# Side-chain replacements in a minibinder for a Clostridium acetyltransferase

The target is a GCN5-related N-acetyltransferase from Clostridium.

Target sequence: MEDFEYRYINFDNALFKQVINLRYDILFKPYGKIQKYSHDQFDSYSYHLVGIVDDNIVSYSRLTPLSGDNTVGKISNVVVHPDYNNMGIGIDMLKIHIKTSLEKKIKKIYLHARIDTIEFYKKAGFFTESSVFISDKSGLTLQKMFLKVE

Starting binder sequence: QVEPATPADRELRRRYPALYHDEDGHLDLIYEDGSVRSVSKDSPEGRKALRQYQNNPELRRFNQRIEEFLAQQ

In silico complex, binder last:
Amino acid sequence: MEDFEYRYINFDNALFKQVINLRYDILFKPYGKIQKYSHDQFDSYSYHLVGIVDDNIVSYSRLTPLSGDNTVGKISNVVVHPDYNNMGIGIDMLKIHIKTSLEKKIKKIYLHARIDTIEFYKKAGFFTESSVFISDKSGLTLQKMFLKVE
Amino acid sequence: QVEPATPADRELRRRYPALYHDEDGHLDLIYEDGSVRSVSKDSPEGRKALRQYQNNPELRRFNQRIEEFLAQQ
């Protein structure tokens, strides 16, 4: 893909409408529990990573610092457009977030993984801890996973 | 990025975890030592955390200042 790139964008970027559509359509719309939303409370201070082909967003993931000393961050909304599955894009985005976390002095990253994606996150160095829970937004069973940024 | 914390803010954080309503509907509690617990709003731990925030406007304002500071970046 000659014009494929990964890029951090601001949530006020013109391309962010495509992020709004992609994350809702893939992560939440199929489960029918929430309505489409433009922004949530975290978007204004998160690092928004997109995969782009010819001005079209084909993947997205968000890194959010959640402690005031930047030592804890959360990865959320990991999504790849179905036409681009199995091309290593998801793993690439996780690696980019881990590099950004190192640069920003984030020492620990956590995320909530669907049970069927745990092996995917283990490939990027995440490990499981503690009990599972049910997402209010999708009804899916999720597992908390962590990575120590070294 | 370092939050603009006063001594009073640091004392509040020492006594109470930061509380976030995550996108999955649970509460994420982030403690001073960096540990993270995700709890149901209806669990004993979740109810205690919500009551602490309900009863302490300084704690709510502290979280709000963090969010505002980060949004200015």
């Amino acid at each position: 893909m000659e014009d494929f790139e990964y890029r951090y964008i601001n949530f006020d970027n013109a391309l962010f409408k495509q992020v709004i559509n992609l994350r809702y359509d893939i992560l939440f719309k199929p489960y029918g529990k929430i309505q489409k939303y433009s922004h949530d409370q975290f978007d204004s201070y998160s690092y928004h990573l997109v995969g782009i082909v010819d001005d079209n967003i084909v993947s997205y993931s968000r890194l959010t610092p959640l402690s005031g000393d930047n030592t804890v961050g959360k990865i959320s909304n990991v999504v790849v457009h179905p036409d681009y599955n199995n091309m290593g894009i998801g793993i690439d985005m996780l690696k980019i977030h881990i590099k950004t976390s190192l640069e920003k002095k984030i020492k620990k990253i956590y995320l909530h993984a669907r049970i069927d994606t745990i092996e995917f996150y283990k490939k990027a160095g995440f490990f499981t801890e503690s009990s599972v829970f049910i997402s209010d937004k999708s009804g899916l069973t999720l597992q908390k996973m962590f990575l120590k940024v070294e | 990025q370092v939050e603009p914390a006063t001594p009073a803010d640091r004392e509040l954080r020492r006594r109470y975890p930061a509380l976030y309503h995550d996108e999955d509907g649970h509460l994420d509690l982030i403690y001073e030592d960096g540990s993270v617990r995700s709890v149901s709003k209806d669990s004993p731990e979740g109810r205690k955390a919500l009551r602490q925030y309900q009863n302490n406007p300084e704690l709510r304002r502290f979280n709000q200042r963090i969010e505002e500071f980060l949004a200015q970046q």

Every structure and binding outcome here is a computed prediction, and none has been measured.

## Val36Glu

Val36, on the binder's third strand, rests against target Tyr110 and Phe146. What is the net effect on binding when the starting design, our first reference, takes Val36Glu?

Result: A predicted net loss, so the reference stays. The mutant cannot be placed reliably on the target. A charged carboxylate probably suits these two aromatic rings less well than a small hydrophobic group.

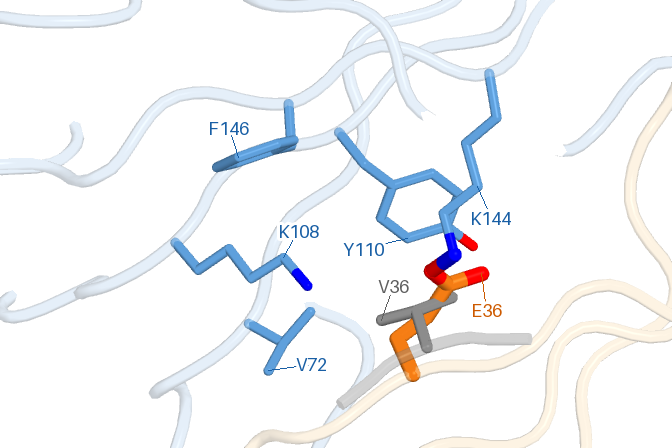
Val36Glu near target Tyr110 and Phe146, with the old side chain in gray, the new one in orange and target residues in blue. Each close-up shows one of several predicted models, with close polar atoms joined by dashes; a bond that most other predictions lack is treated as absent in the text.

## Gln1Asn/Ile30Asp

Binder Gln1 grazes target Asp69, while Ile30, on the binder's second strand, lies against target Leu66 and Val72. Is binding preserved in the Gln1Asn/Ile30Asp mutant?

Result: No, predicted binding is greatly reduced, and no dependable complex emerges. Placing a charge against two hydrophobic residues is the likelier cause, although neither replacement is tested alone.

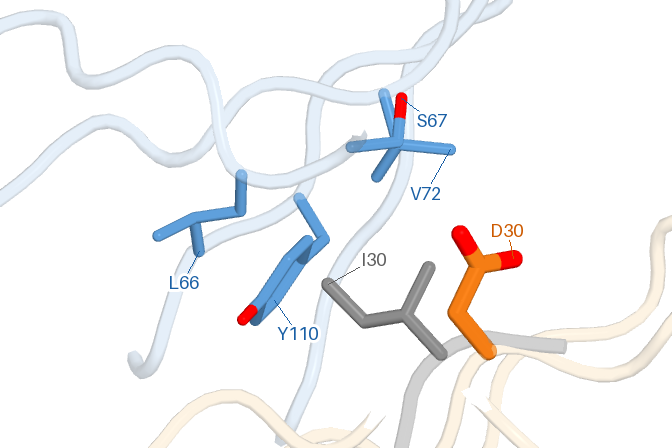
Ile30Asp overlaid on the reference pose, beside target Leu66 and Val72.

## Ser38Thr

Ser38, on the binder's third strand, hydrogen-bonds to target His112 and Lys144. Would you expect Ser38Thr to help the binder engage the target?

Result: Yes, it is predicted to help, and this mutant becomes the reference. Threonine keeps both hydrogen bonds and adds packing against target His112 and Phe133, so its extra methyl group plausibly fills spare room. Elsewhere, binder Ile66 meets target Gly68, and binder His21 loses a backbone hydrogen bond to target Gln41.

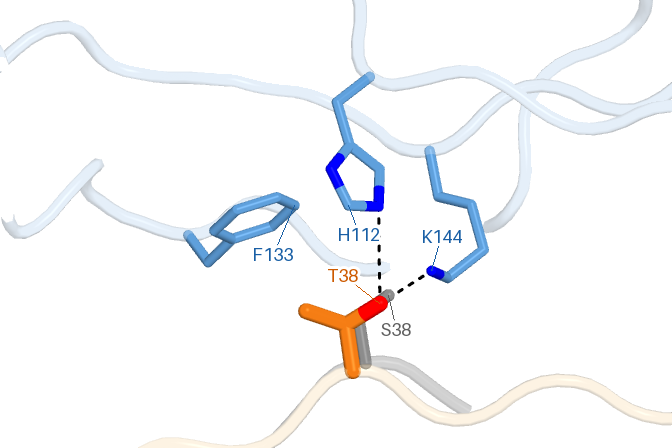
Ser38Thr with target His112, Phe133 and Lys144.

## Val2Leu/Gln73Ala

At opposite ends of the binder, Val2 brushes target Asp69 and Gln73 makes no lasting contact. Does Val2Leu/Gln73Ala weaken the interaction?

Result: No, the modelled interaction is essentially unaffected, and neither replacement is kept. Binder Leu2 reaches target Asn70, and binder His26 gains a hydrogen bond to the backbone of target Asp136, but these additions appear to count for little.

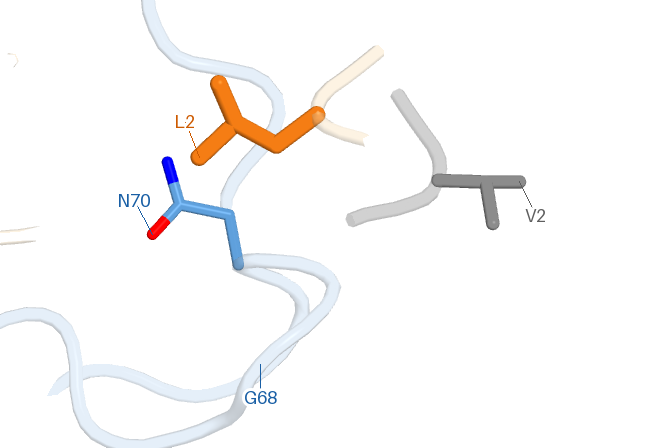
Val2Leu near target Gly68 and Asn70, with the reference binder overlaid on the mutant's pose.

## Asp22Ser/Asp24Ser

Asp22, on the binder's first strand, forms a salt bridge with target Lys74 and a hydrogen bond with target His112. In the following loop, binder Asp24 hydrogen-bonds to target Ser135, lies against it and Leu142, and pairs its backbone with target Asp136 and Lys137. Is binding preserved, improved or reduced following Asp22Ser/Asp24Ser?

Result: Reduced, in the prediction. Binder Ser22 makes only a hydrogen bond to target Lys74, and binder Ser24 keeps the backbone pairing but leaves target Leu142. Binder Thr38 stops packing against target His112, while binder Val36 gains a backbone hydrogen bond to target Lys144. The shorter side chains may loosen the local fit, but their separate effects are unknown.

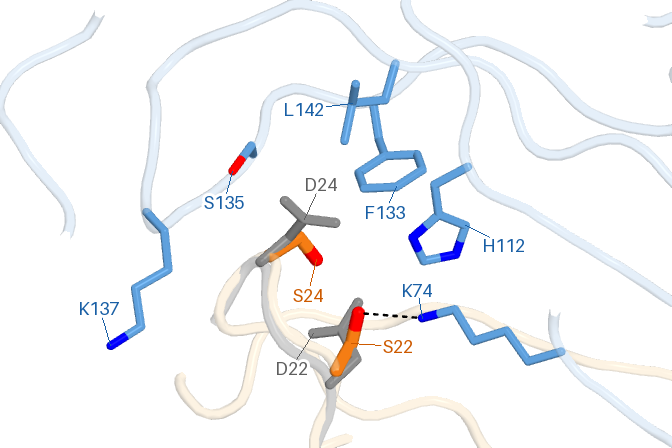
Asp22Ser/Asp24Ser among target Lys74, His112, Ser135 and Leu142.

## Glu3Lys/Ile30Lys

Binder Glu3, in the opening loop, skims target Gly68 and Asp69, and binder Ile30 covers target Leu66 and Val72. Is Glu3Lys/Ile30Lys positive, negative or null for affinity?

Result: Most likely strongly negative, as computed, with no trustworthy bound arrangement. A positive charge at position 30 seems no more welcome on the hydrophobic patch than a negative one, though Glu3Lys may contribute.

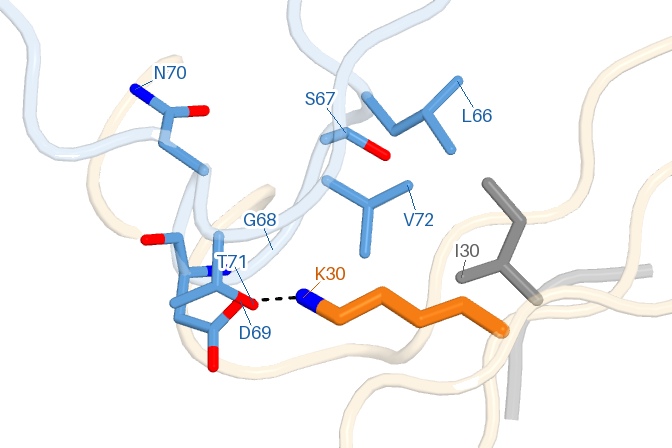
Ile30Lys beside the target segment from Leu66 to Val72.

## Ile30Arg/Ala71Leu

Binder Ile30 contacts target Leu66 and Val72, while Ala71, on the binder's third helix, only just reaches target Tyr45. What is the net effect of Ile30Arg/Ala71Leu on binding?

Result: A large predicted loss, and the binder's placement is uncertain. Every mutant with a charge at position 30 fares badly despite different accompanying replacements, which suggests that this site needs a hydrophobic side chain.

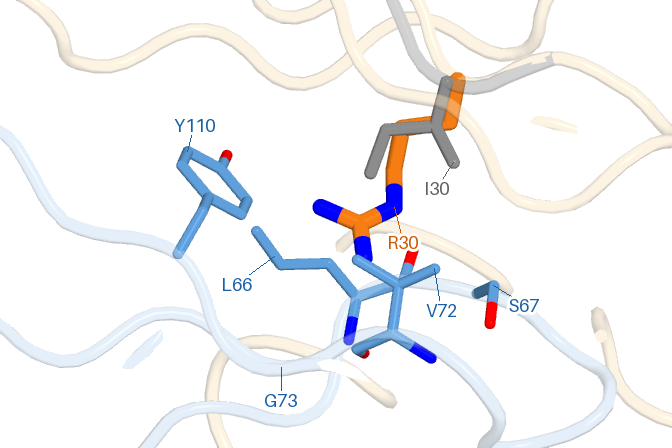
Ile30Arg superimposed on the reference pose, near target Leu66, Val72 and Tyr110.

## Arg13Gln

Arg13, on the binder's first helix, makes glancing contact with target Asp69. Is binding preserved in the Arg13Gln mutant?

Result: Yes, predicted binding is essentially preserved, and the reference is unchanged. Gln13 has no persistent target contact, and binder Glu67 no longer rests on target Tyr45. Neither lost contact appears important.

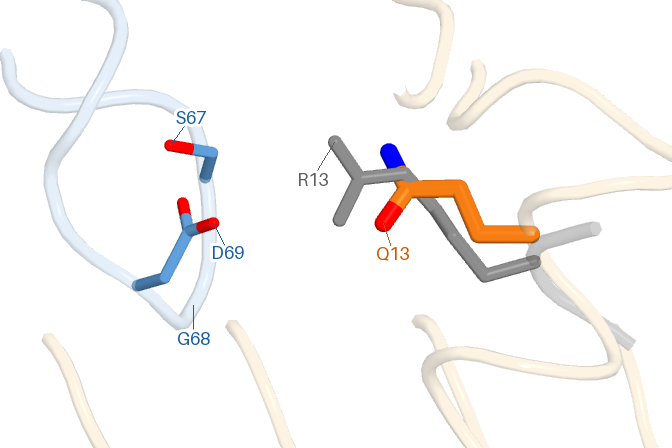
Arg13Gln with target Ser67, Gly68 and Asp69.

## His26Tyr/Val36Leu

His26, on the binder's second strand, lies against target Phe133 and hydrogen-bonds to the backbone of target Ile134. Binder Val36 meets target Tyr110 and Phe146. Would you expect His26Tyr/Val36Leu to help engagement?

Result: No, it is predicted to hinder engagement severely, leaving no convincing complex. Both side chains grow and may crowd the target's aromatic surface, and leucine also favors strands less than valine does. Either replacement could be responsible.

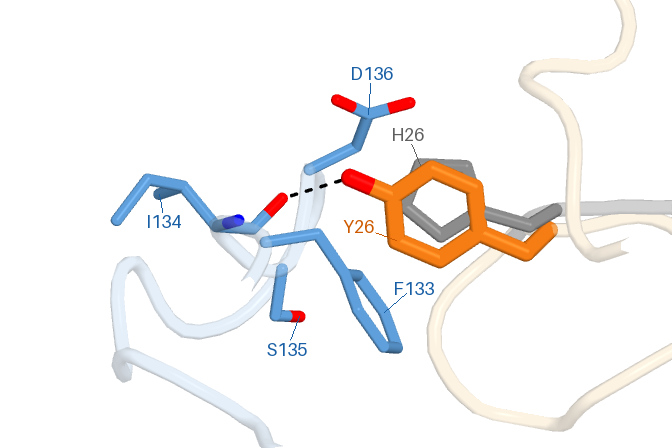
His26Tyr alongside target Phe133, Ile134, Ser135 and Asp136.

## Asp28Glu

Asp28, on the binder's second strand, forms a salt bridge with target Lys74 and both touches and hydrogen-bonds to target Tyr110. Does Asp28Glu weaken the interaction?

Result: Yes, the modelled interaction weakens sharply, and the mutant has no well-defined position on the target. Glutamate keeps the charge but adds a methylene group, so the carboxylate's exact reach probably matters.

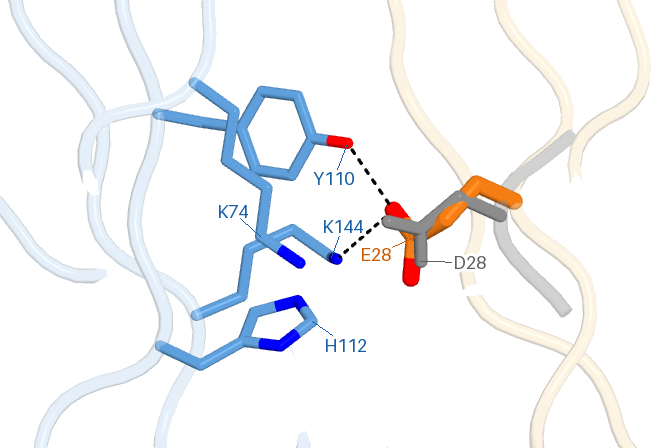
Asp28Glu near target Lys74 and Tyr110.

## Asp28Phe

An aromatic ring now replaces the binder carboxylate that links target Lys74 and Tyr110. Is binding preserved, improved or reduced following Asp28Phe?

Result: Greatly reduced, by prediction, with no reliable binding geometry. Phenylalanine can supply neither the salt bridge nor the hydrogen bond, and it may also be too bulky.

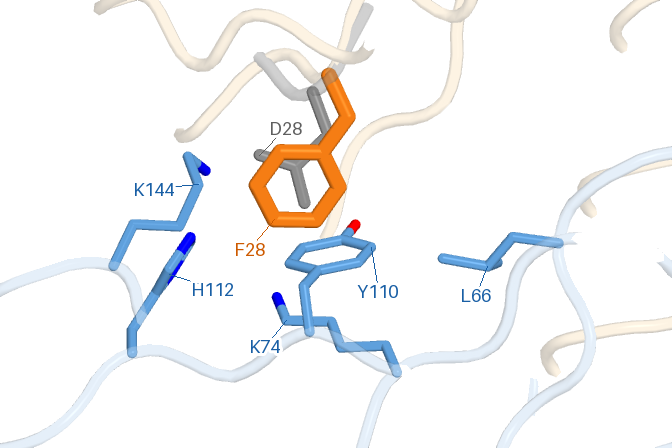
Asp28Phe laid over the reference pose, among target Leu66, Lys74 and Tyr110.

## Asp24Trp

The binder's loop residue Asp24 contacts target Ser135 and Leu142 and pairs with the backbone of target Asp136 and Lys137. How would you rate Asp24Trp for affinity: positive, negative or null?

Result: Most likely null in the prediction, so Asp24 stays. Tryptophan spreads across target Phe28, Ile34, Ser135, Ser138, Leu140 and Leu142, but loses the backbone bond to target Asp136. The broader packing may merely offset lost polar contact.

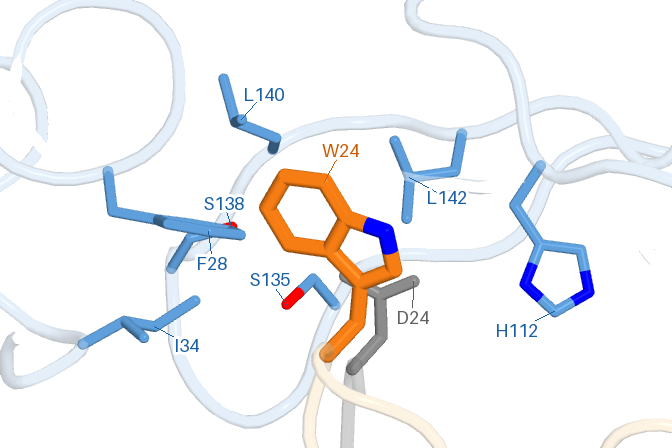
Asp24Trp with target Phe28, Ile34, Ser135, Leu140 and Leu142.

## Tyr20Phe

Tyr20, on the binder's first strand, sits against target Phe42 and Leu66 and hydrogen-bonds to the latter's backbone. What is the net effect of Tyr20Phe on binding?

Result: No net effect is predicted, and the reference keeps tyrosine. Phenylalanine retains the packing without the hydrogen bond, suggesting that the hydroxyl is dispensable.

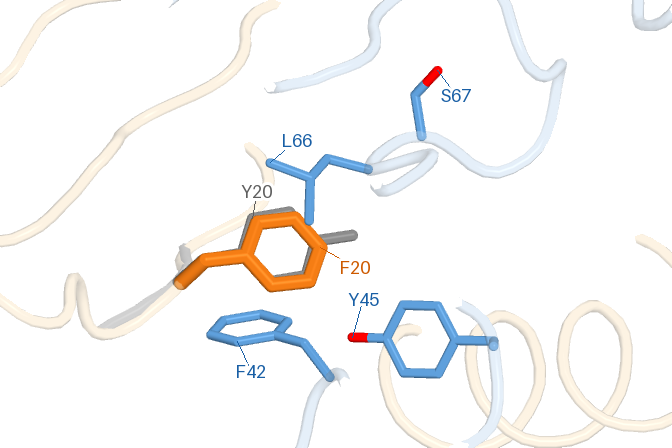
Tyr20Phe beside target Phe42 and Leu66.

## Tyr20Met

A flexible side chain replaces the binder ring that rests on target Phe42 and Leu66. Is binding preserved in the Tyr20Met mutant?

Result: Yes, computed binding is essentially preserved, and tyrosine again stays. Methionine keeps both packing partners and also reaches target Thr64 and Lys74. Other contacts shift: for example, binder Glu23 loses its salt bridge to target Lys74, and target His112 hydrogen-bonds to binder Asp28 in place of Thr38. Hydrophobic bulk seems sufficient at position 20.

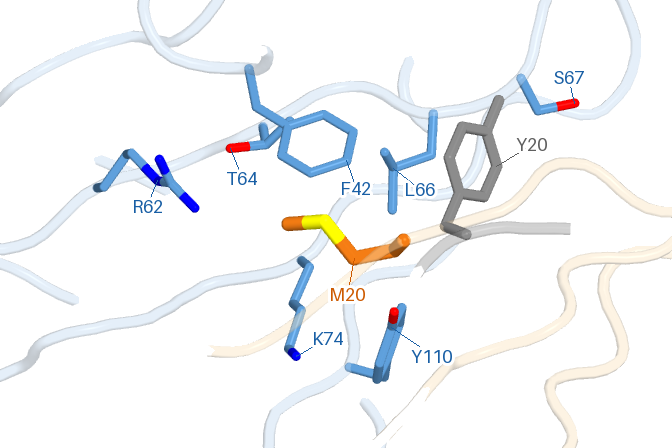
Tyr20Met among target Phe42, Thr64, Leu66 and Lys74.

## Ala18Leu

Ala18, on the binder's first strand, has no consistent contact with the target. Would you expect Ala18Leu to help engagement?

Result: Yes, it is predicted to help greatly, and Leu18 joins Thr38 in the new reference. Leucine reaches target Ser67, while binder Asp24 loses its backbone bond to target Lys137. The longer side chain may fill a gap, though this modest contact does not fully explain so large a gain.

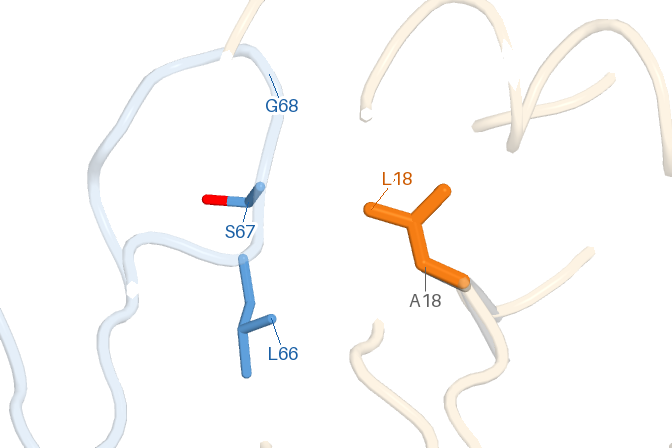
Ala18Leu next to target Leu66, Ser67 and Gly68.

## Asp28Asn

In this reference, binder Asp28 still pairs with target Lys74 and Tyr110. Does Asp28Asn, which substitutes a neutral amide of similar size, weaken the interaction?

Result: Yes, the predicted interaction is far weaker, and no credible bound pose is found. Together with the glutamate and phenylalanine mutants, this suggests that the site needs both a negative charge and a short reach.

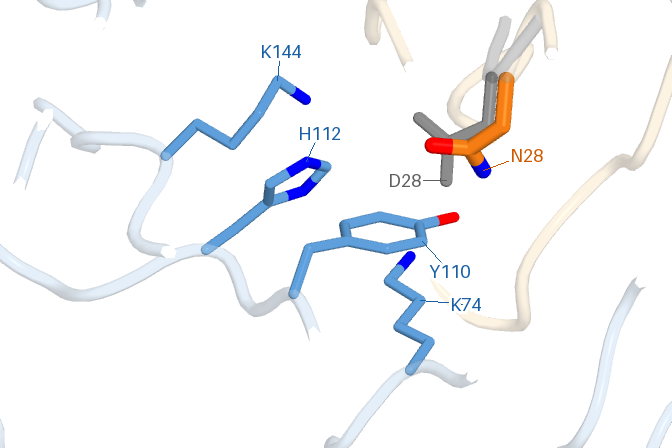
Asp28Asn overlaid on the reference pose, with target Lys74 and Tyr110.

## Asp22Asn/Glu67Arg

Binder Asp22 forms a salt bridge with target Lys74 and hydrogen-bonds to target His112. Glu67, on the binder's third helix, leans on target Tyr45. Is binding preserved, improved or reduced following Asp22Asn/Glu67Arg?

Result: Improved, as modelled, and both replacements enter the reference. The new residues only graze the old partners. However, binder Val2 and the Glu3 backbone now engage target Asp69, and binder His21 regains its bond to target Gln41, while binder Asp24 leaves target Leu142. A small shift in seating may be responsible, but the local contacts do not explain the gain, and neither replacement can be credited alone.

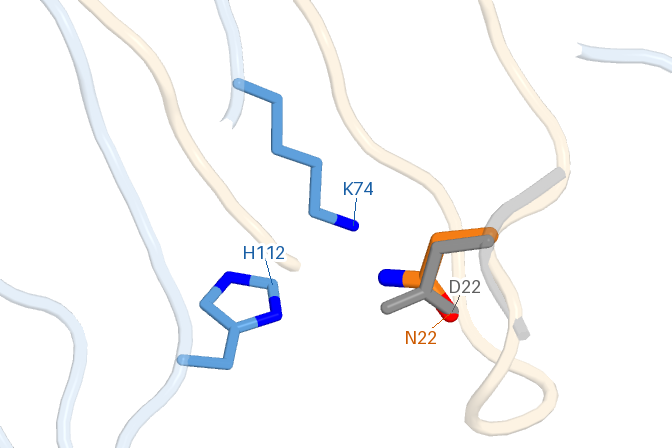
Asp22Asn with target Lys74 and His112.

## Ala18Leu/Asp22Asn/Ser38Thr/Glu67Arg

The best design overall carries these four replacements. It is predicted to bind far better than the starting design, with a confidently modelled interface.

Final binder sequence: QVEPATPADRELRRRYPLLYHNEDGHLDLIYEDGSVRTVSKDSPEGRKALRQYQNNPELRRFNQRIREFLAQQ

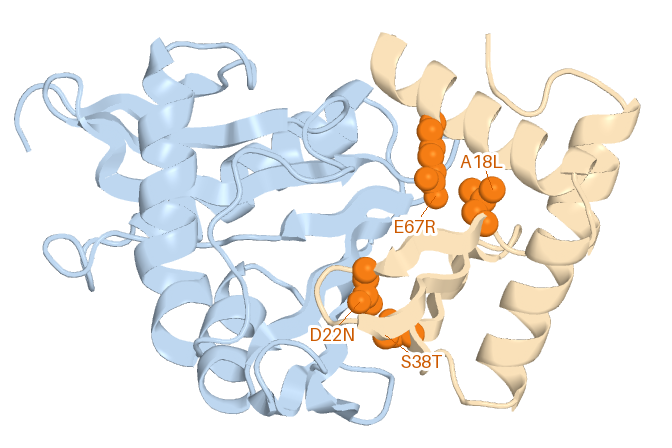
The whole final complex, with the target in pale blue, the binder in pale orange and the side chains that differ from the start as orange spheres.

## What this target wants from a binder

The predictions favor an interface carried by the binder's strands. Position 28 calls for aspartate, facing target Lys74 and Tyr110. Around it, they favor hydrophobic, beta-branched residues: binder Ile30 against target Leu66 and Val72, and binder Val36 against target Tyr110 and Phe146. Threonine at 38 combines hydrogen bonding with packing, and leucine at 18 extends the interface to target Ser67.

Other binder positions are more forgiving. Position 20 accepts tyrosine, phenylalanine or methionine, and position 24 accepts aspartate or tryptophan. Asn22 and Arg67 are favored as a pair, so a salt bridge from position 22 appears optional.

The predictions argue against lengthening or neutralizing Asp28, putting glutamate at 36 and, judging from paired replacements, putting any charge at 30. They also disfavor enlarging positions 26 and 36 together, or shortening both 22 and 24 to serine.